Engineer: The target is an ArsR family transcriptional regulator from Pseudomonadota: MTYSESVAADRRLLILRALRESHEYTAAARLLRVFLGSFGRPVSADLVESELAWLAEQGLVTIRAGGETIATLTPRGADAANGLTRVPGVRRPEPGE

The starting binder is an antibody Fv: VH: QVQLQESGPGLVKPSETLSLTCTVSGFSVFNSFWHWVRQAPGKGLEWLGVIMNGINTQYNTPFTSRLTISVDTSKNQFSLKLSSVTAADTAVYYCAREEDESLQHWGQGTLVTVSS VL: EIVLTQSPDFQSVTPKEKVTITCRASQSVGKRLHWYQQKPDQSPKLLIKHASTLESGIPSRFSGSGSGTDFTLTINSLEAEDAATYYCQQGYDRPLTFGQGTKLEIK

The predicted pose of the binder on its target:
């Protein structure tokens, strides 16, 4: 696993965790970007959109397009966030996460 | 505004342990990725390692046996210990915070000289 | 380990001229290539991230391009304050590595 892959894997787990804690397991890409920034991983809006597209391809979120991308956590995405399943490209949560 | 400040002894004897602390203000040290980078006098920049999320460390290969990076959340600091130093370890040591996959915030640097 | 080779090592330049600095990676780093400026007795300062994205607060005369193995930092219309050493850095794989540096002087 390259360094850049490990950084992306960490960011993806944080997105899944943010959705897990969100009302109806749903959040706009803009809010997910704010969340990442508050945890020391500020990134571009384009990068968040790219990560959401990747997570949707893996079946971990569903996305609804419109004026702004809206993501909803799937049951498989929740399992990945809780460490109950392994998804290559998503960091595994530490105990207590 | 995130600010980083290196501190520690400027002089270390050969074979001893170099110990530096980076004090972080404006952001929690437990969050984000915190790097150490050094620069020998008149030379380029050398990455030493990173501590990610206060727990996970990755070290530059030549340093894996000598380098420890750790955090102290109560003081909002992260630290570097480099054991068995030689004159080759004389350098300016920088702490840095990763943001958007690049090293965006740097301390001012502290010179450590390894000499008898 | 990914070696980054910069060119030139040193350049003396007249103000208002265009300056081009190159960075070649020993293997592909995608767009995980960042540029830093370091003035004497100062910490490095991020200029360009992800090959071509200008960092906030950096003058628009700076630009970057490239992907894979070949990258370029360009300074359009050099100013006296741009006298510094410039480093490229790859964030693709461990160890993270820097180029050897390019020192710019003002004539």
């Amino acid at each position: 696993m390259t360094y850049s892959e490990s950084v992306a894997a960490d960011r993806r787990l944080l997105i899944l965790r943010a959705l897990r804690e969100s009302h109806e397991y749903t959040a706009a890409a803009r809010l997910l970007r704010v969340f990442l920034g508050s945890f020391g991983r500020p990134v571009s809006a384009d990068l968040v959109e790219s990560e959401l597209a990747w997570l949707a391809e893996q079946g971990l979120v569903t996305i609804r397009a419109g004026g702004e991308t809206i993501a909803t956590l799937t049951p498989r995405g929740a399992d990945a966030a809780n460490g109950l399943t392994r998804v290559p490209g998503v960091r595994r949560p530490e105990p207590g996460e | 505004q995130v600010q980083l400040q290196e501190s520690g002894p400027g002089l270390v004897k050969p074979s001893e342990t170099l110990s530096l602390t980076c004090t972080v203000s404006g952001f929690s040290v437990f969050n984000s990725f915190w790097h150490w980078v050094r620069q020998a006098p008149g030379k380029g920049l050398e990455w030493l390692g990173v501590i990610m999320n206060g727990i996970n460390t990755q070290y530059n290969t030549p340093f894996t046996s000598r380098l420890t990076i750790s955090v102290d959340t109560s003081k909002n600091q992260f630290s570097l210990k480099l054991s068995s130093v030689t004159a080759a370890d004389t350098a300016v040591y920088y702490c840095a915070r990763e943001e958007d996959e690049s090293l965006q915030h740097w301390g001012q640097g502290t010179l450590v000289t390894v000499s008898s | 380990e990914i070696v980054l080779t910069q060119s030139p090592d040193f350049q003396s330049v007249t103000p208002k001229e265009k300056v081009t600095i190159t960075c070649r990676a020993s293997q592909s780093v995608g767009k995980r290539l960042h540029w830093y400026q370091q003035k004497p007795d100062q910490s490095p300062k991020l200029l360009i991230k992800h090959a071509s994205t200008l960092e906030s607060g950096i003058p628009s005369r700076f630009s970057g391009s490239g992907s894979g193995t070949d990258f370029t930092l360009t300074i359009n219309s050099l100013e006296a304050e741009d006298a510094a050493t410039y480093y490229c850095q790859q964030g693709y794989d461990r160890p993270l590595t820097f180029g050897q540096g390019t020192k710019l002087e003002i004539k």

Where do they meet?

Analyst: All structures and binding effects here are computed predictions, not measurements. HC and LC mark the binder's heavy and light chains, each numbered sequentially. The LC loops meet target Thr2, Tyr3 and Ser4. The HC loops also reach Tyr3, along with target Val7, Asp10 and Arg11 on the same helix and the stretch from Phe39 to Val43.

Engineer: Each step starts from the baseline, the best design so far. What does HC S32D do?

Analyst: It is predicted to be strongly deleterious. HC Ser32, in CDR-H1, rests against target Gly40 and hydrogen-bonds to its backbone. With aspartate, the complex cannot be modelled reliably. A larger, charged group may fit poorly beside that backbone.

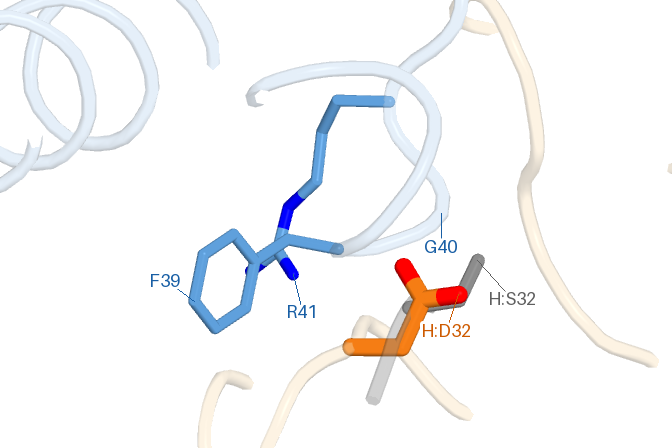
HC S32D near target Phe39, Gly40 and Arg41, with the old side chain gray, the new one orange and target residues blue. Here and below, any dashes link polar atoms that lie close in one sampled model; some don't hold up in repeat predictions, and the text doesn't count them.

Engineer: What about HC I55R + LC R32H?

Analyst: The pair is predicted to be strongly beneficial and becomes the baseline. In CDR-H2, HC Ile55 has no stable contact, whereas arginine lies against target Glu94 and hydrogen-bonds to the backbone of Pro95. In CDR-L1, LC His32 touches target Ser4 as the arginine did.

Elsewhere, HC Asp100 gains a salt bridge to target Arg11, HC Glu101 meets target Ser4, and LC Arg94 hydrogen-bonds to target Ser6. HC Ser32 loses its hold on target Gly40, as does HC Gln58 on target Tyr3. Arginine plausibly suits the target's acidic tail, but this step cannot divide the credit between the swaps.

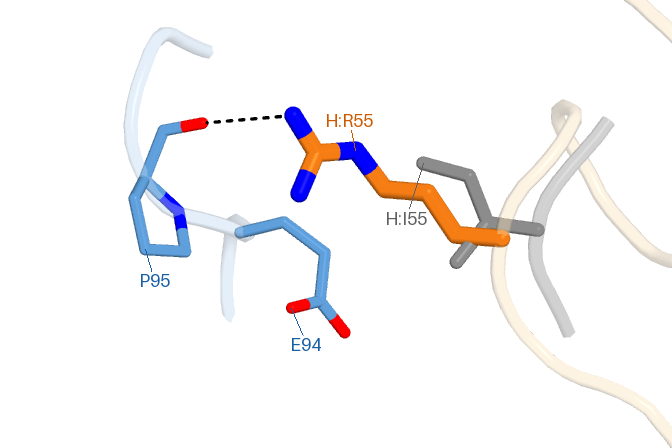
HC I55R with target Glu94 and Pro95.

Engineer: How does LC L96F fare?

Analyst: The prediction is strongly deleterious. LC Leu96, in CDR-L3, sits against target Tyr3, and phenylalanine leaves no dependable binding arrangement. The space beside Tyr3 may be too tight for another ring.

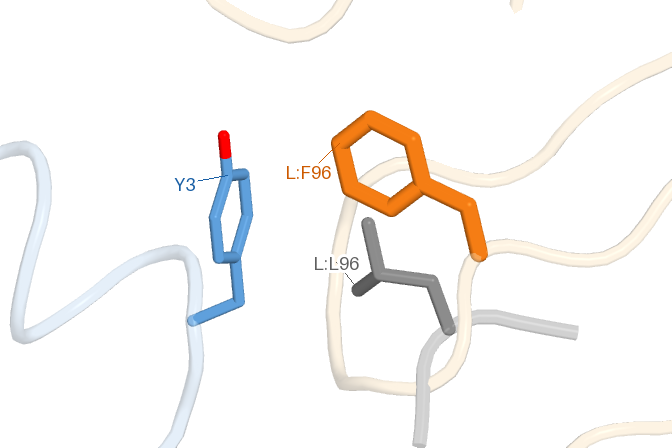
LC L96F with target Tyr3.

Engineer: And HC S32A?

Analyst: This swap is predicted to be beneficial and is carried forward. In the baseline, HC Ser32 only grazes target Phe39, Gly40 and Arg41, and alanine just brushes Arg41. No new contact explains the gain, though shedding a hydroxyl that no longer bonds to the target may help.

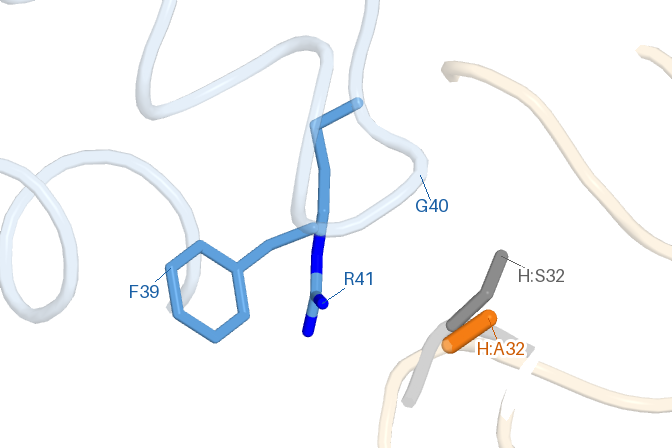
HC S32A with target Phe39, Gly40 and Arg41.

Engineer: What happens with HC Q58H?

Analyst: It is predicted to be neutral, so the baseline keeps glutamine. HC Gln58, in CDR-H2, now only skims target Tyr3, and histidine makes no lasting contact. There seems to be little to lose.

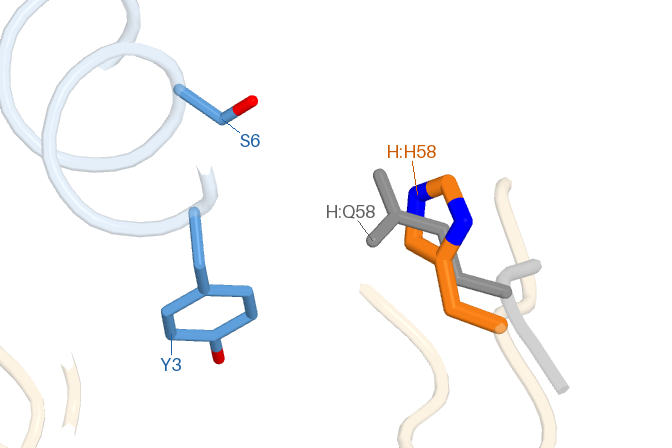
HC Q58H with target Tyr3 and Ser6.

Engineer: And HC V50S, in the same loop?

Analyst: A strongly deleterious effect is predicted. HC Val50 lightly touches target Tyr3, and serine has no steady contact. So small a loss hardly explains the result. Valine may support the hydrophobic surroundings of Tyr3 or the antibody's own packing.

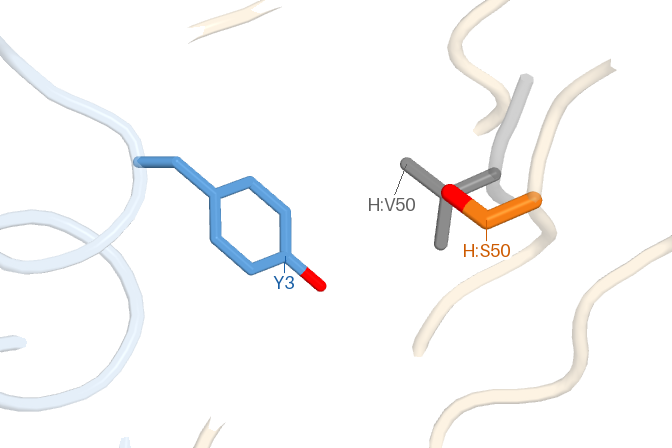
HC V50S with target Tyr3.

Engineer: What does HC R55N do?

Analyst: It is predicted to be deleterious, so arginine stays. HC Arg55 lies against target Glu94, while the shorter, uncharged asparagine finds no stable partner. Reach and positive charge probably both matter here.

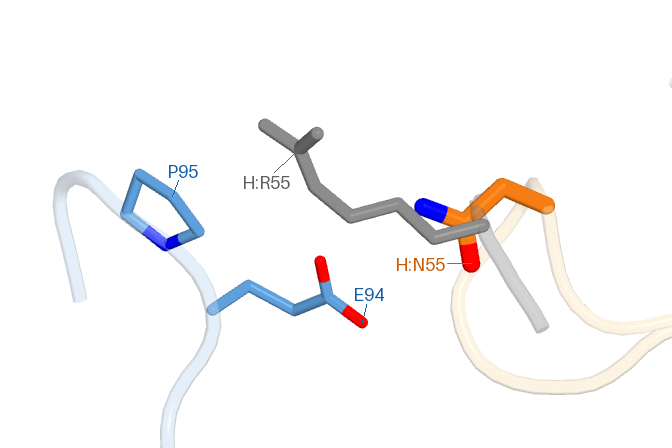
HC R55N with target Glu94 and Pro95.

Engineer: How about HC D100F + LC Y92S?

Analyst: Together they are predicted to be strongly deleterious. HC Asp100, in CDR-H3, forms a salt bridge with target Arg11. LC Tyr92, in CDR-L3, leans on target Thr2 and makes backbone-to-backbone hydrogen bonds with Tyr3 and Ser4. The variant cannot be placed with confidence. Losing the charge, the tyrosine ring or both could be responsible.

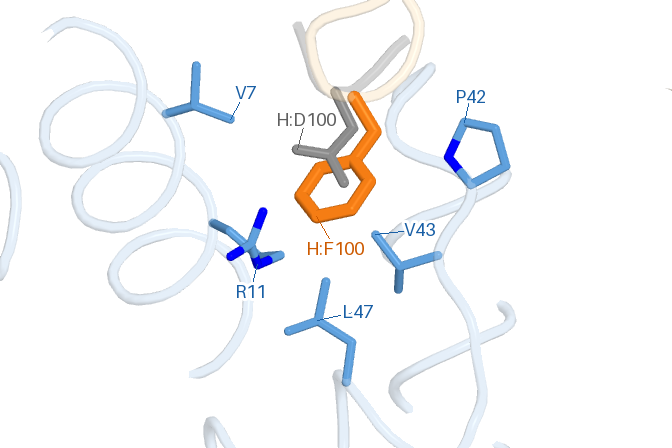
HC D100F with target Val7, Arg11, Pro42, Val43 and Leu47.

Engineer: What comes of HC A32L?

Analyst: The swap is predicted to be deleterious. Where HC Ala32 just brushes target Arg41, leucine presses on both Gly40 and Arg41, but neighbouring HC Asn31 loses its contact with target Phe39. The extra bulk may displace the loop, which fits alanine being favored over serine and serine over aspartate.

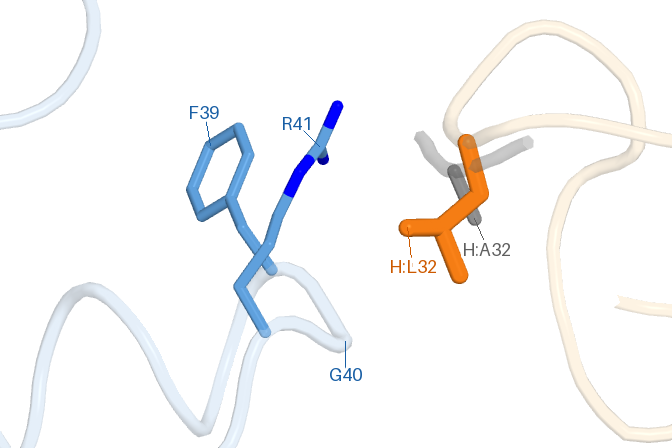
HC A32L with target Phe39, Gly40 and Arg41.

Engineer: And LC G91L + LC Y92D?

Analyst: This step is predicted to be strongly deleterious. LC Gly91 lightly touches target Tyr3 and Ser4, right where LC Tyr92 pairs with their backbone. No reliable complex emerges for the variant. Leucine might crowd that pairing, and aspartate removes the ring beside target Thr2, but their effects cannot be separated.

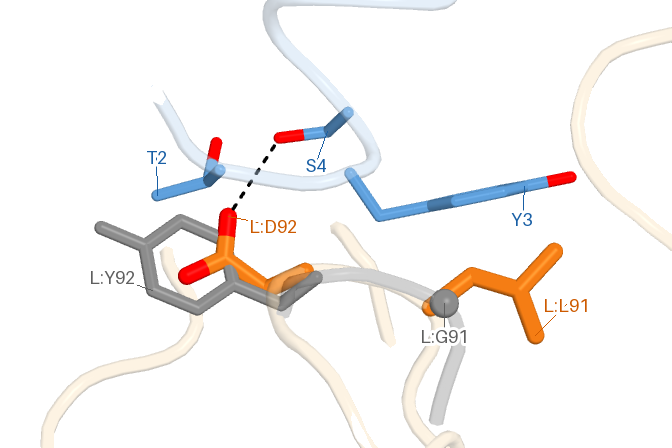
LC G91L + LC Y92D with target Thr2, Tyr3 and Ser4.

Engineer: What about LC Y92D + LC R94L?

Analyst: That pair is also predicted to be strongly deleterious. LC Asp92 keeps the backbone pairing and adds a hydrogen bond to target Ser4, but loses the packing against Thr2. LC Leu94 still touches target Tyr3, yet lacks arginine's hydrogen bonds to target Ser6 and the Met1 backbone. LC Asp93 gains a bond to the backbone of target Tyr3. The new bonds apparently fail to offset the losses, and either swap could be to blame.

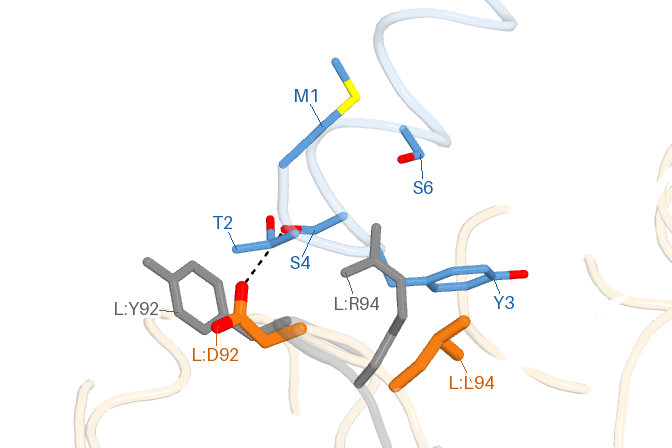
LC Y92D + LC R94L with target Met1, Thr2, Tyr3, Ser4 and Ser6.

Engineer: How does HC N56R fare?

Analyst: It is predicted to be beneficial and joins the baseline. HC Asn56, in CDR-H2, hydrogen-bonds to target Glu94, whereas arginine lies along that residue and forms a salt bridge with it. Charge pairing is the likely advantage. Meanwhile, LC Asp93 gains a hydrogen bond to the backbone of target Tyr3, and LC Arg94 loses its bond to target Ser6.

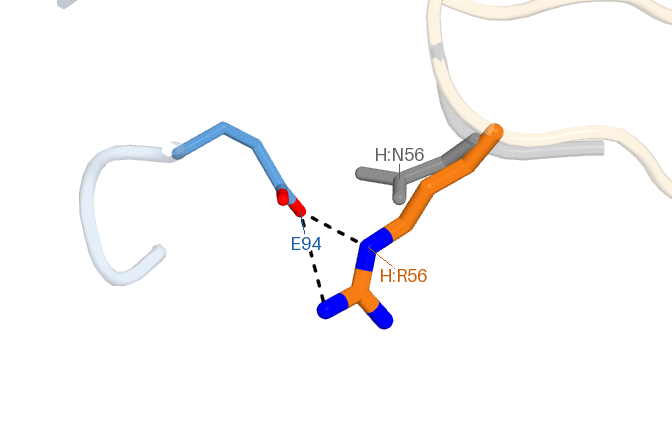
HC N56R with target Glu94.

Engineer: And HC Q58R?

Analyst: Here the prediction is strongly deleterious. HC Gln58 skims target Tyr3, and arginine gives no trustworthy model of the complex. Since histidine is tolerated, arginine's length or full charge may be the problem.

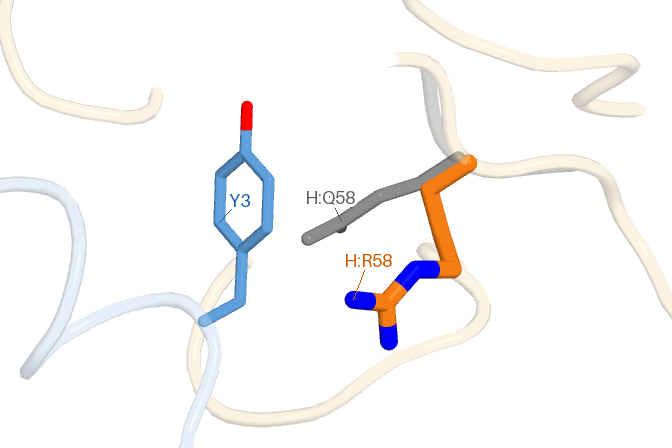
HC Q58R, laid onto the earlier design's pose, with target Tyr3.

Engineer: What does HC H35Y do?

Analyst: It is predicted to be strongly deleterious. HC His35, in CDR-H1, makes glancing contact with target Tyr3. The tyrosine variant's placement is uncertain, so crowding by the larger ring is only an inference.

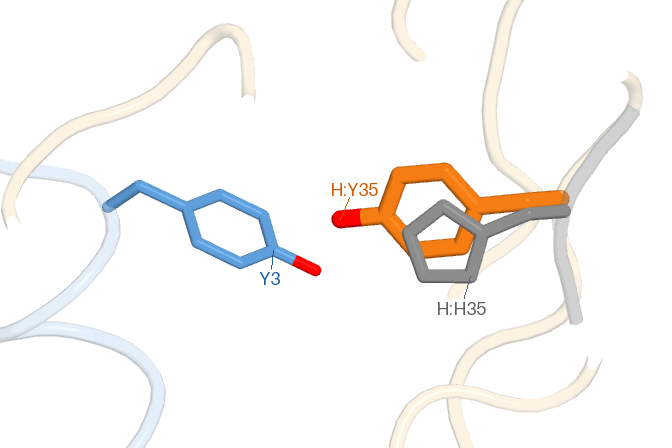
HC H35Y, laid onto the earlier design's pose, with target Tyr3.

Engineer: What about LC L96F on the current baseline?

Analyst: Again it is predicted to be strongly deleterious. This time phenylalanine is modelled against target Tyr3, like the leucine it replaces. HC Glu101 gains contact with Tyr3 too, while HC Arg56 loses its packing against target Glu94. The ring may fit only by shifting the wider interface.

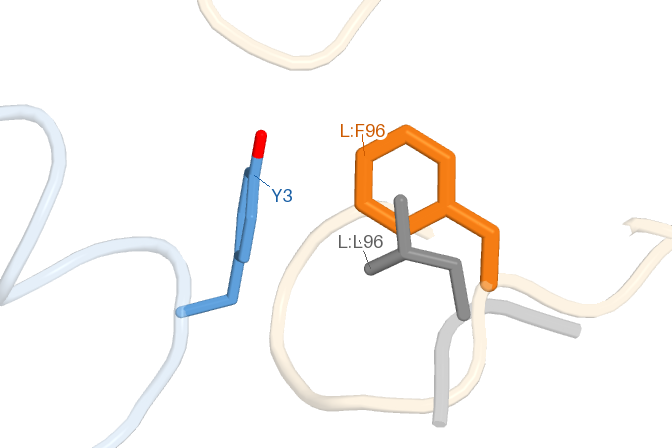
LC L96F with target Tyr3.

Engineer: And HC E99M?

Analyst: A strongly deleterious effect is predicted. HC Glu99, in CDR-H3, rests on target Pro42, and so does methionine, so the contacts do not explain it. Glutamate's charge or its influence on loop shape may matter.

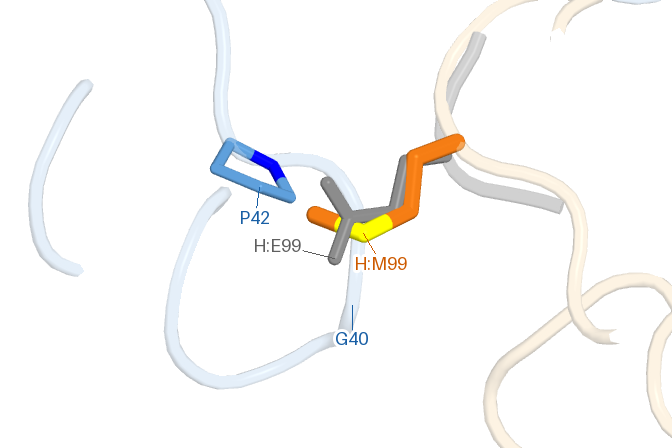
HC E99M with target Gly40 and Pro42.

Engineer: Which design comes out best overall?

Analyst: The one carrying HC S32A + HC I55R + HC N56R + LC R32H. It is predicted to bind far better than the start, and its interface is modelled with confidence. Its sequence is: VH: QVQLQESGPGLVKPSETLSLTCTVSGFSVFNAFWHWVRQAPGKGLEWLGVIMNGRRTQYNTPFTSRLTISVDTSKNQFSLKLSSVTAADTAVYYCAREEDESLQHWGQGTLVTVSS VL: EIVLTQSPDFQSVTPKEKVTITCRASQSVGKHLHWYQQKPDQSPKLLIKHASTLESGIPSRFSGSGSGTDFTLTINSLEAEDAATYYCQQGYDRPLTFGQGTKLEIK

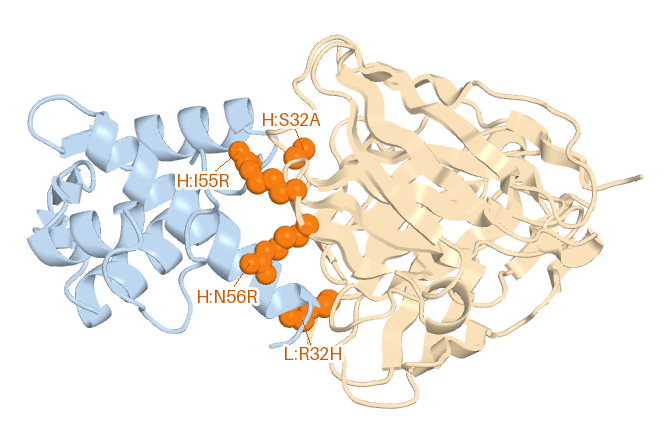
The whole final complex, with the target pale blue, the binder pale orange and side chains that differ from the start as orange spheres.

Engineer: What does this target want from a binder?

Analyst: The predictions favor matching charge locally: arginines at HC 55 and 56 for target Glu94 and Glu97, and HC Asp100 opposite target Arg11. The best design also keeps polar HC Asn53 bonded to target Asp10 and Arg41, and HC Glu99 against target Pro42. Beside target Gly40 and Arg41, small alanine is preferred at HC 32 over aspartate or leucine.

Target Tyr3 appears to need a snug pocket, with HC Glu98 providing a hydrogen bond, LC Leu96 and HC Val50 an aliphatic surface, and LC Tyr92 and LC Arg94 holding the target's N-terminal backbone. The predictions argue against disturbing that CDR-L3 stretch, putting serine at HC 50 or methionine at HC 99, and bringing larger rings to LC 96 or HC 35, or arginine to HC 58.